Side-chain changes in a minibinder against a bacterial DNA-binding protein

The target is a bacterial DNA-binding protein, or possibly one domain of it.

Target sequence: MTDDDREQVYKDFNEAVNMPPAEIEKFLNTDESKEVGWKGKDGNGDGESVGHASGRRIVEIKRTKKADLTDDDYAHMKKVVGYVHRHMAQGGPEDDKEHSAWRYSLMNWGHDPLKK

Starting binder sequence: SEFKVIKKLAKKLAKKLKSGEFKDAALLVKAIMNPDDPEEAEMTANYFAEELTKAKDKKARKKIVKRIKKVLALALKDNGYSDKEIKEVLKLI

Predicted starting complex, target first:
């Protein structure tokens, strides 16, 4: 990844992640955060969902100095940007966005679609 | 080439949308997106299958297909396809 590519990813990540780290951590402790997402085959998984793990990784990245961010950090930040953009383009349910799996999944990825 | 495969999948998607085979259409959307993330893949397929099934008429279905095209355009761009290549794929749907 070039320095110009890193700068663009950094900018896009900070725009996509509209939740402060403390808010993400608070949400990650809720049942809503832990229930949404895929945990394994046939719902038999008792492990952490991909989105929940991403949320924890996002908090780590937000608390890391920019100069200390690694290639793996930037790869994850790019995944976060892509995820947020695609799920915002998909749109949420028309009848209850606030209590939707769509919103909860986005919040695990650091984006609250109902936040200004 | 991978681009030829994506175009074939887009043609299949158009057929499944026309025939009303919406679960298969949603799986084709997932395949064209080529996601690294099984959670995203599952959520996207389920969401579009449900929305296509709930669509009351052609107008509602066209709205959902427009959202599918937006999602696919973003996914293809993230996978390195040009704007011209993306337009070619979307025209098939």
């Amino acid at each position: 990844m070039t320095d110009d590519d890193r700068e663009q990813v950094y900018k896009d990540f900070n725009e996509a992640v509209n939740m402060p780290p403390a808010e993400i951590e608070k949400f990650l402790n809720t049942d809503e955060s832990k229930e949404v997402g895929w945990k394994g085959k046939d719902g038999n998984g008792d492990g952490e969902s991909v989105g929940h793990a991403s949320g924890r990784r996002i908090v780590e990245i937000k608390r890391t100095k920019k100069a200390d961010l690694t290639d793996d950090d930037y790869a994850h930040m790019k995944k976060v940007v892509g995820y947020v953009h695609r799920h915002m383009a998909q749109g949420g349910p028309e009848d209850d966005k606030e209590h939707s799996a769509w919103r909860y999944s986005l919040m695990n990825w650091g984006h609250d679609p109902l936040k200004k | 080439s991978e681009f030829k495969v994506i175009k074939k999948l887009a043609k299949k998607l158009a057929k499944k949308l026309k025939s009303g085979e919406f679960k298969d259409a949603a799986l084709l959307v997932k395949a064209i997106m080529n996601p690294d993330d099984p959670e995203e893949a599952e959520m996207t397929a389920n969401y579009f299958a449900e929305e296509l099934t709930k669509a009351k008429d052609k107008k509602a279905r066209k709205k959902i297909v427009k959202r599918i095209k937006k999602v696919l355009a973003l996914a293809l761009k993230d996978n390195g396809y040009s704007d011209k290549e993306i337009k070619e794929v979307l025209k098939l749907i």

All structures and changes in binding described here are computed predictions, not laboratory measurements.

The first candidate puts glutamate in place of the binder's Leu74, which lies in helix 4 against the target's His85 and Arg86. The binder is predicted to be looser than the starting design, which remains the current lead. Glu74 touches the same residues, and binder Arg67 gains a hydrogen bond to the backbone of target Gly92. Despite the nearby arginine, this spot seems to prefer a hydrophobic side chain.

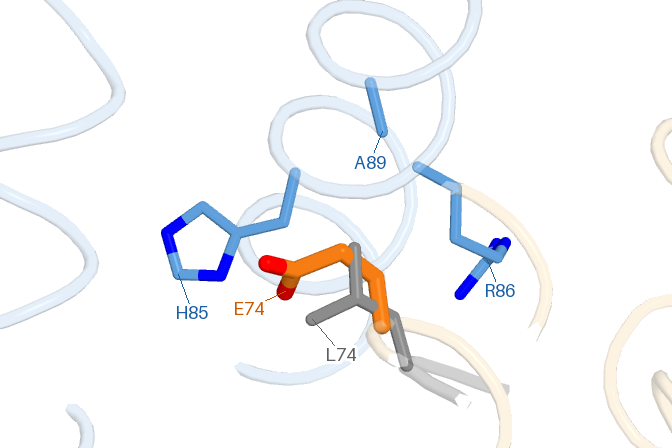
Glutamate (orange) in place of binder Leu74 (gray), with target His85, Arg86 and Ala89 in blue. Each close-up shows one of several predicted models, with close polar atoms joined by dashes; the text counts only contacts that most of the models share.

Next comes proline in place of the same Leu74. One would expect this variant to bind far more weakly than the current lead. No reliable bound arrangement emerges. Proline probably sacrifices leucine's packing and, lacking a backbone amide hydrogen, also disturbs the helix.

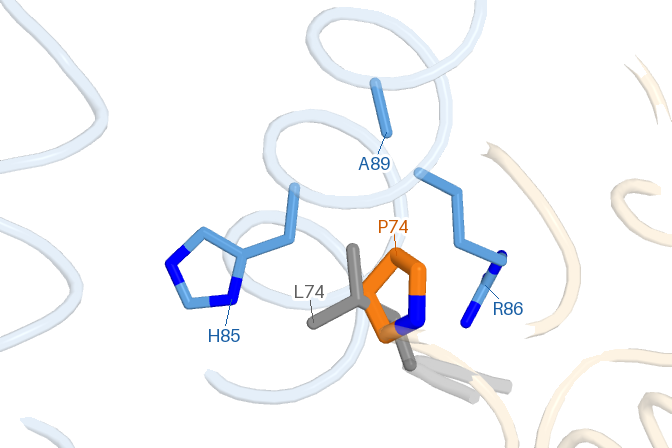
Proline in place of binder Leu74, with target His85, Arg86 and Ala89.

Two changes arrive together in binder helix 3: lysine in place of Pro38, which rests on target Trp38, and glutamate in place of Met43, which grazes target Tyr83, His87, Ala101 and Ser105. With both applied, predicted binding is enhanced, and this becomes the current lead. Lys38 meets target Asp42, while Glu43 hydrogen-bonds to Tyr83 and Ser105 and lies against His87. A carboxylate suits those two hydroxyl groups, although this candidate cannot separate the contributions of the two changes.

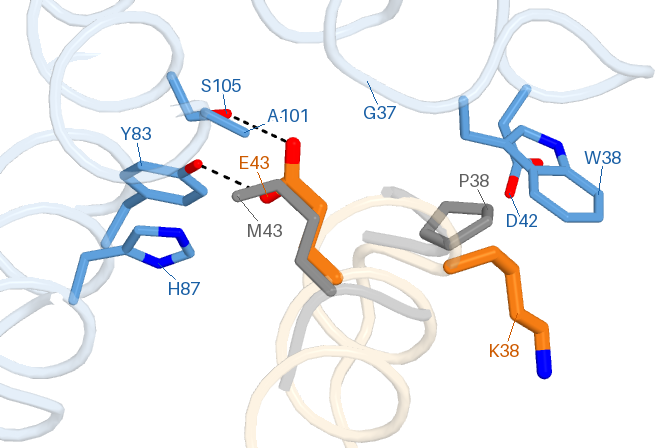
Lysine and glutamate in place of binder Pro38 and Met43, with target Trp38, Asp42, Tyr83, His87 and Ser105.

Arginine goes in place of Met33, a binder loop residue that just reaches target Arg86. Modelled binding worsens sharply. Arg33 brings its positive charge close to Arg86, and binder Tyr47 and Arg67 lose hydrogen bonds to the backbone of target Gln90. Repulsion may contribute, as may the loss of methionine itself.

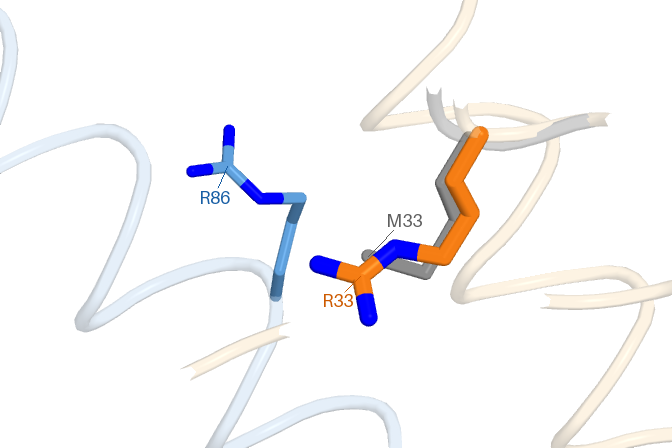
Arginine in place of binder Met33, with target Arg86.

Leucine in place of Asp37 alters a binder loop position that brushes target Val50, Tyr83 and Trp109. The change is predicted to render the binder less potent. Leu37 settles against target Arg86, but binder Tyr47 and Arg67 lose their packing on target Gly92 and Gly91, respectively. The new contact may not repay those losses.

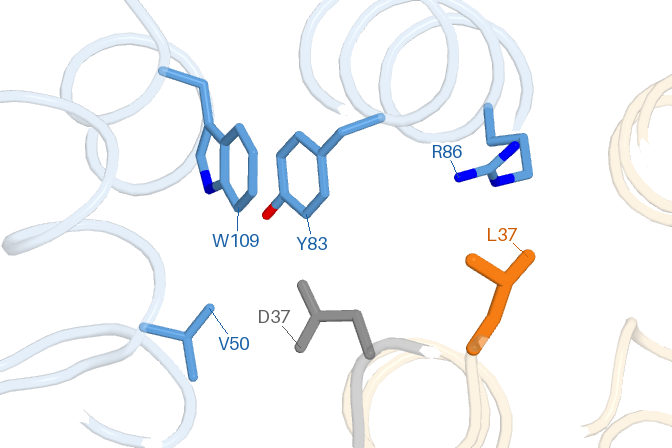
Leucine in place of binder Asp37, with target Val50, Tyr83, Arg86 and Trp109.

Valine goes in place of binder Glu43, the helix 3 partner of target Tyr83, Ser105 and His87. The prediction is a much looser binder than the current lead. Val43 touches target Trp38 instead, and binder Glu39 loses contacts with target Gly37, Trp38 and Gly51. Valine cannot hydrogen-bond to the two hydroxyls, which plausibly unsettles the surrounding interface.

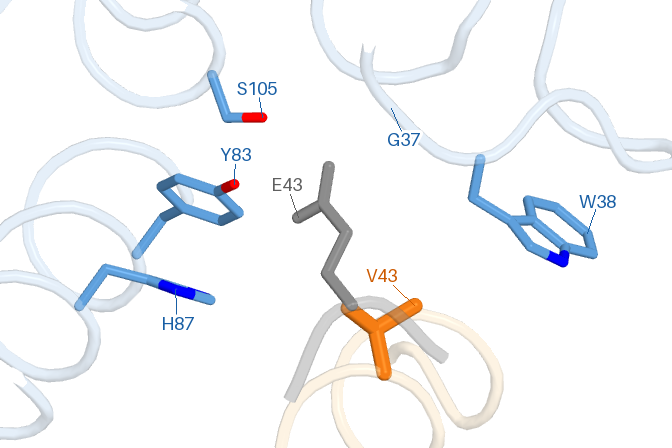
Valine in place of binder Glu43, with target Gly37, Trp38, Tyr83, His87 and Ser105.

Another candidate has tyrosine in place of Thr44, which hydrogen-bonds from binder helix 3 to target Gln90. It is expected to bind more weakly than the current lead. Tyr44 contacts target Arg86, His87 and Gln90, hydrogen-bonding to the first two, but binder Phe48 comes off Gln90. The ring may crowd an existing fit, so added contacts need not mean a better design.

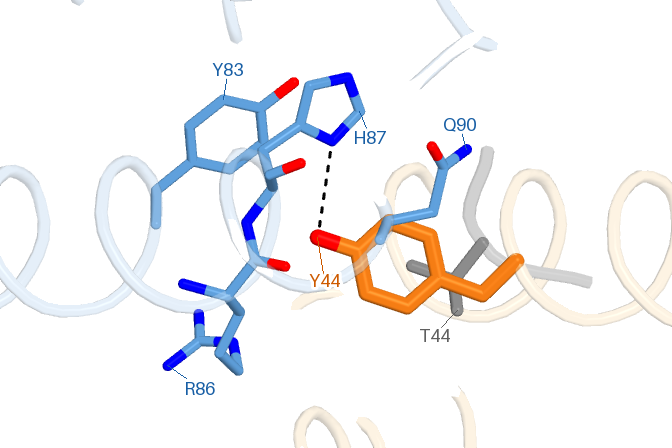
Tyrosine in place of binder Thr44, with target Tyr83, Arg86, His87 and Gln90.

Aspartate goes in place of Glu40, a binder helix 3 residue that leans on target Tyr83 and forms a salt bridge with Arg86. With this change, computed binding is greatly reduced. Asp40 keeps both contacts and adds a hydrogen bond to target His87, yet binder Glu39 and Tyr47 lose their bonds to the backbone of target Val50 and Gly92. The shorter acid perhaps pulls the helix out of position to reach its partners.

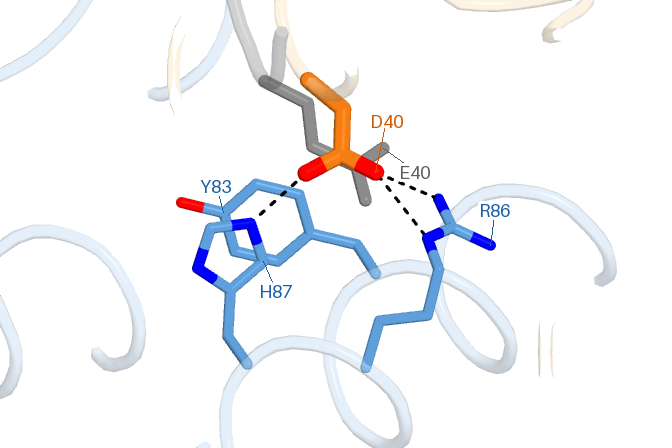
Aspartate in place of binder Glu40, with target Tyr83, Arg86 and His87.

Isoleucine in place of Leu28 changes a residue in binder helix 2 that has no consistent contact with the target. Predicted binding improves, making this the current lead. Ile28 also stays off the target, and the only new feature is binder Lys38 nearing the like charge of target Lys41. The contacts do not explain the gain.

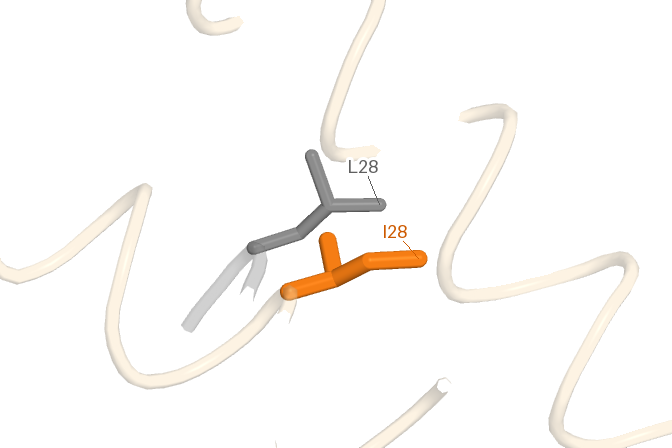
Isoleucine in place of binder Leu28, with no target residue close enough to draw.

Arginine in place of binder Met33 returns on this new background, where the methionine still skims target Arg86. It renders the binder far less potent in the prediction, and no dependable bound structure is found. The repeated result suggests that the loop tolerates this change poorly with either residue at position 28.

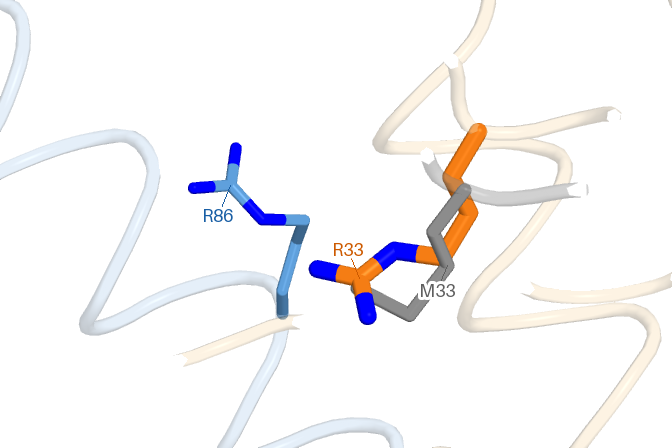
Arginine in place of binder Met33, alongside target Arg86.

The next candidate pairs aspartate in place of Lys38 with leucine in place of Arg67. Binder Lys38 now rests on target Trp38, near Lys41. From helix 4, binder Arg67 hydrogen-bonds to the backbone of target Gln90 and Gly92 and forms a salt bridge with Glu94, close to Lys97. The modelled binder is much looser than the current lead. Asp38 has no lasting target contact, and Leu67 only grazes target Ala89 and Gln90. Losing arginine's polar network is a plausible cause, but neither change is tested alone.

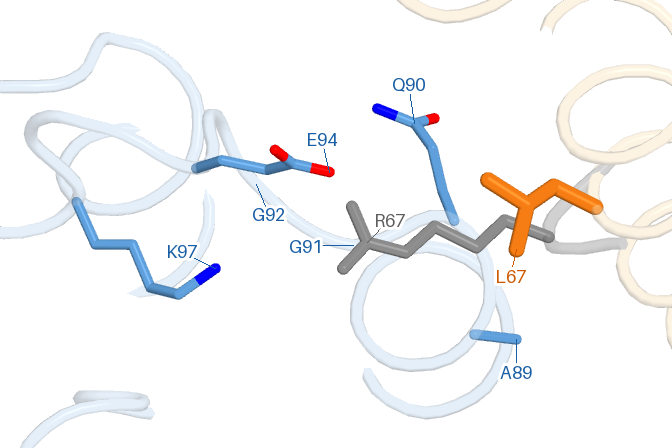
Leucine in place of binder Arg67, with target Gln90, Gly91, Gly92, Glu94 and Lys97.

Glutamine in place of binder Met33, at the edge of target Arg86, comes with proline in place of binder Lys38, beside target Trp38 and Lys41. One would expect far weaker binding than with the current lead. Neither new residue holds a target contact, and binder Glu43 loses its contacts with target His87 and Ser105. Although proline merely restores the starting residue, either change could be responsible.

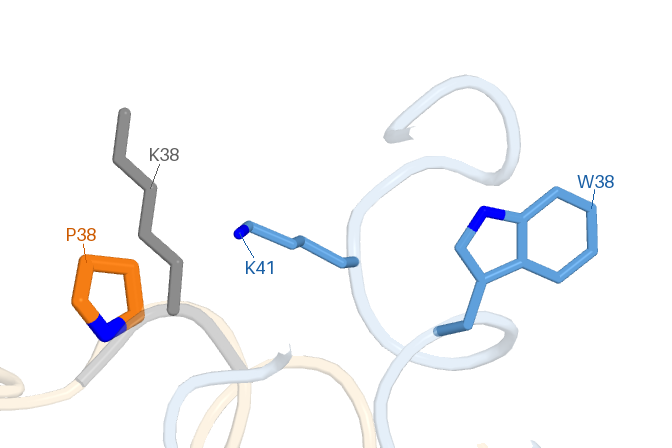
Proline in place of binder Lys38, with target Trp38 and Lys41.

Phenylalanine goes in place of binder Glu43, which still bonds to target Tyr83 and Ser105 and touches His87. With it, predicted binding is greatly reduced. The ring lies against target His87, Gln90, Ala101 and Trp102, but both hydrogen bonds vanish. Together with valine, this suggests that the site needs a polar partner more than hydrophobic filling.

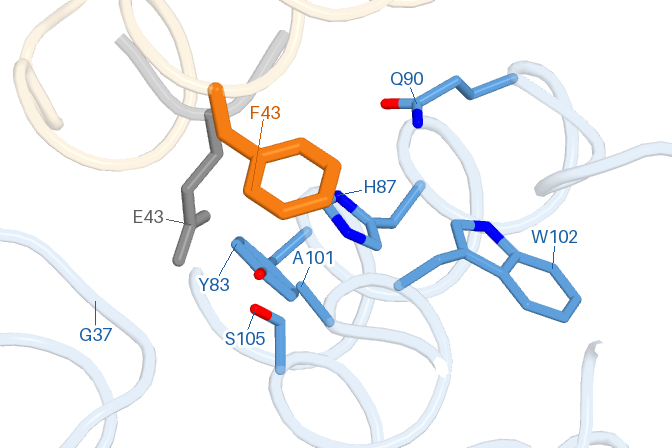
Phenylalanine in place of binder Glu43, with target Tyr83, His87, Gln90, Ala101, Trp102 and Ser105.

Leucine in place of binder Asp37 is tried again, now with Ile28 present and the aspartate lightly touching target Val50 and Trp109. Computed binding improves, and this becomes the current lead. Leu37 only brushes target Arg86, while binder Lys38 no longer sits near target Lys41. Relief of that repulsion, which appeared with Ile28, could explain why the same change was unfavorable earlier.

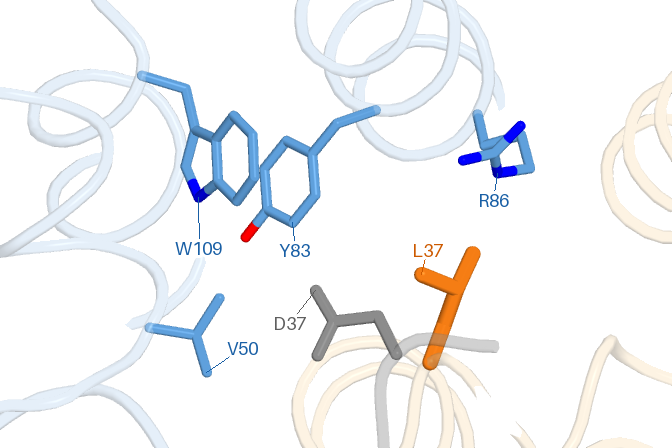
Leucine in place of binder Asp37, alongside target Val50, Tyr83, Arg86 and Trp109.

Glutamate in place of Lys63 reverses a charge in binder helix 4 that pairs with target Glu94. This renders the binder neither clearly more nor less potent in the prediction, and the current lead keeps lysine. Glu63 finds no regular partner, so the salt bridge seems to contribute little.

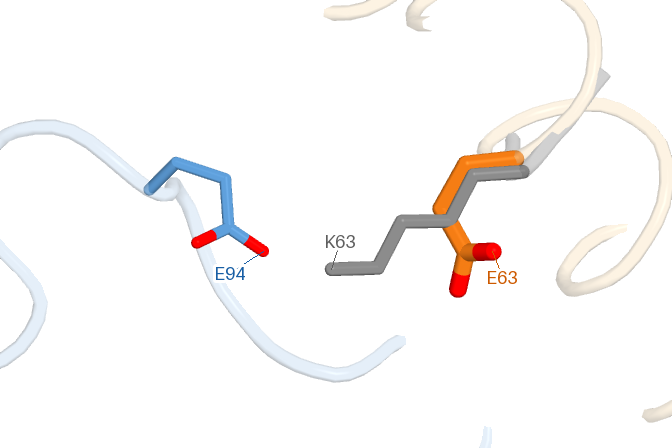
Glutamate in place of binder Lys63, with target Glu94.

Leucine goes in place of Glu51, which rests on target Pro93 from binder helix 3. The binder is predicted to be far looser than the current lead. Leu51 loses touch with the target, and distant binder Glu39 loses contact with target Gly37 and its backbone bonds to Val50 and Gly51. The change may alter how the whole helix sits.

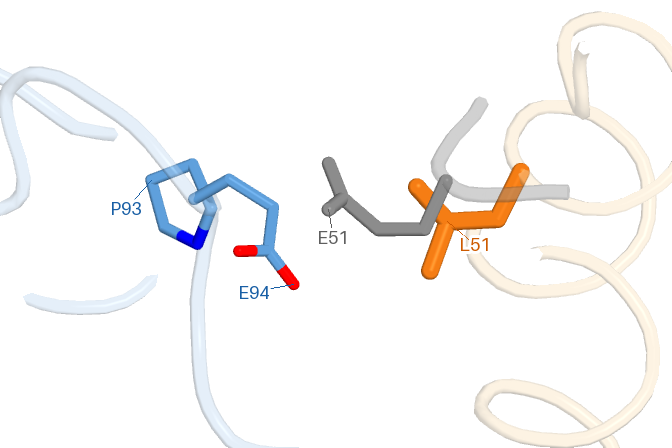
Leucine in place of binder Glu51, with target Pro93 and Glu94.

Tryptophan goes in place of binder Met33, which now has no persistent target contact. This variant is expected to bind much more weakly. Trp33 reaches target Arg86 and binder Leu37 meets target Tyr83 and Trp109, but binder Glu39 again loses its bonds to target Val50 and Gly51. Every candidate replacing Met33 fares badly whatever the charge, so methionine may help shape the loop.

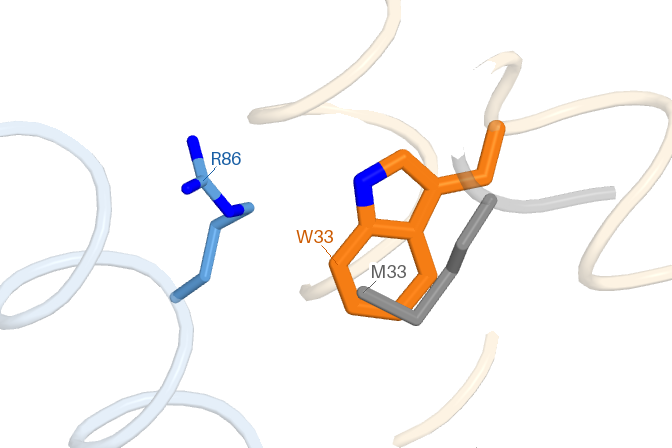
Tryptophan in place of binder Met33, with target Arg86.

Isoleucine in place of Tyr47 comes with tyrosine in place of Ala75. Binder Tyr47, in helix 3, lies against target Gln90 and Gly92 and bonds to their backbone, while Ala75, in helix 4, just reaches target Arg86. With both applied, modelled binding is greatly reduced, and the binder cannot be placed reliably. Lost hydrogen bonds, added bulk or both could be the cause.

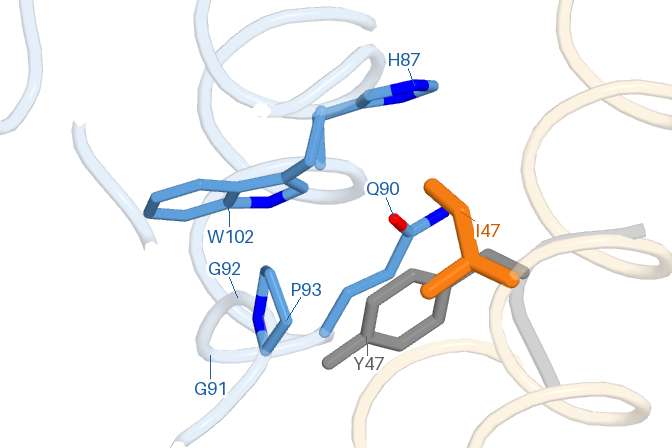
Isoleucine in place of binder Tyr47, laid onto the earlier design's pose, with target His87, Gln90, Gly92 and Trp102.

The best design overall carries isoleucine in place of Leu28, leucine in place of Asp37, lysine in place of Pro38 and glutamate in place of Met43. It is predicted to bind far better than the start, with a confidently modelled interface.

Final binder sequence: SEFKVIKKLAKKLAKKLKSGEFKDAALIVKAIMNPDLKEEAEETANYFAEELTKAKDKKARKKIVKRIKKVLALALKDNGYSDKEIKEVLKLI

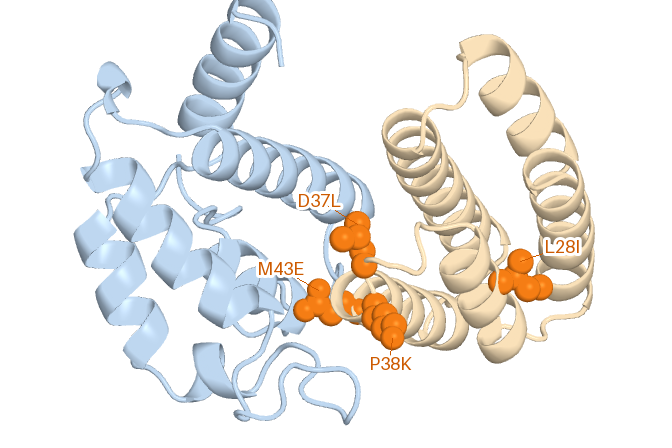
The final complex, with the target pale blue, the binder pale orange and side chains that differ from the start as orange spheres.

The predictions favor a largely polar interface carried by binder helices 3 and 4. In helix 3, Glu39 bonds to the backbone of target Val50 and Gly51, Glu40 has the length to pair with target Arg86, and Glu43 accepts hydrogen bonds from target Tyr83 and Ser105. Binder Thr44, Tyr47, Phe48, Arg67 and Val71 surround target Gln90, with the tyrosine and arginine bonding to the target backbone, though of these only Thr44 is changed alone. Binder Glu51 is favored against target Pro93, and hydrophobic Leu74 against target His85 and Arg86. Binder Lys54 and Asp78 add untested salt bridges to target Asp95 and Arg86, while the one from Lys63 appears dispensable.

Around this core, the predictions favor keeping the binder's Met33 and Ile28, with Leu37 helping only once Ile28 is present. They argue against hydrophobic residues at 43 or 51, a shorter acid at 40, a large ring at 33 or 44, and glutamate or proline at 74, even where such a change adds contacts.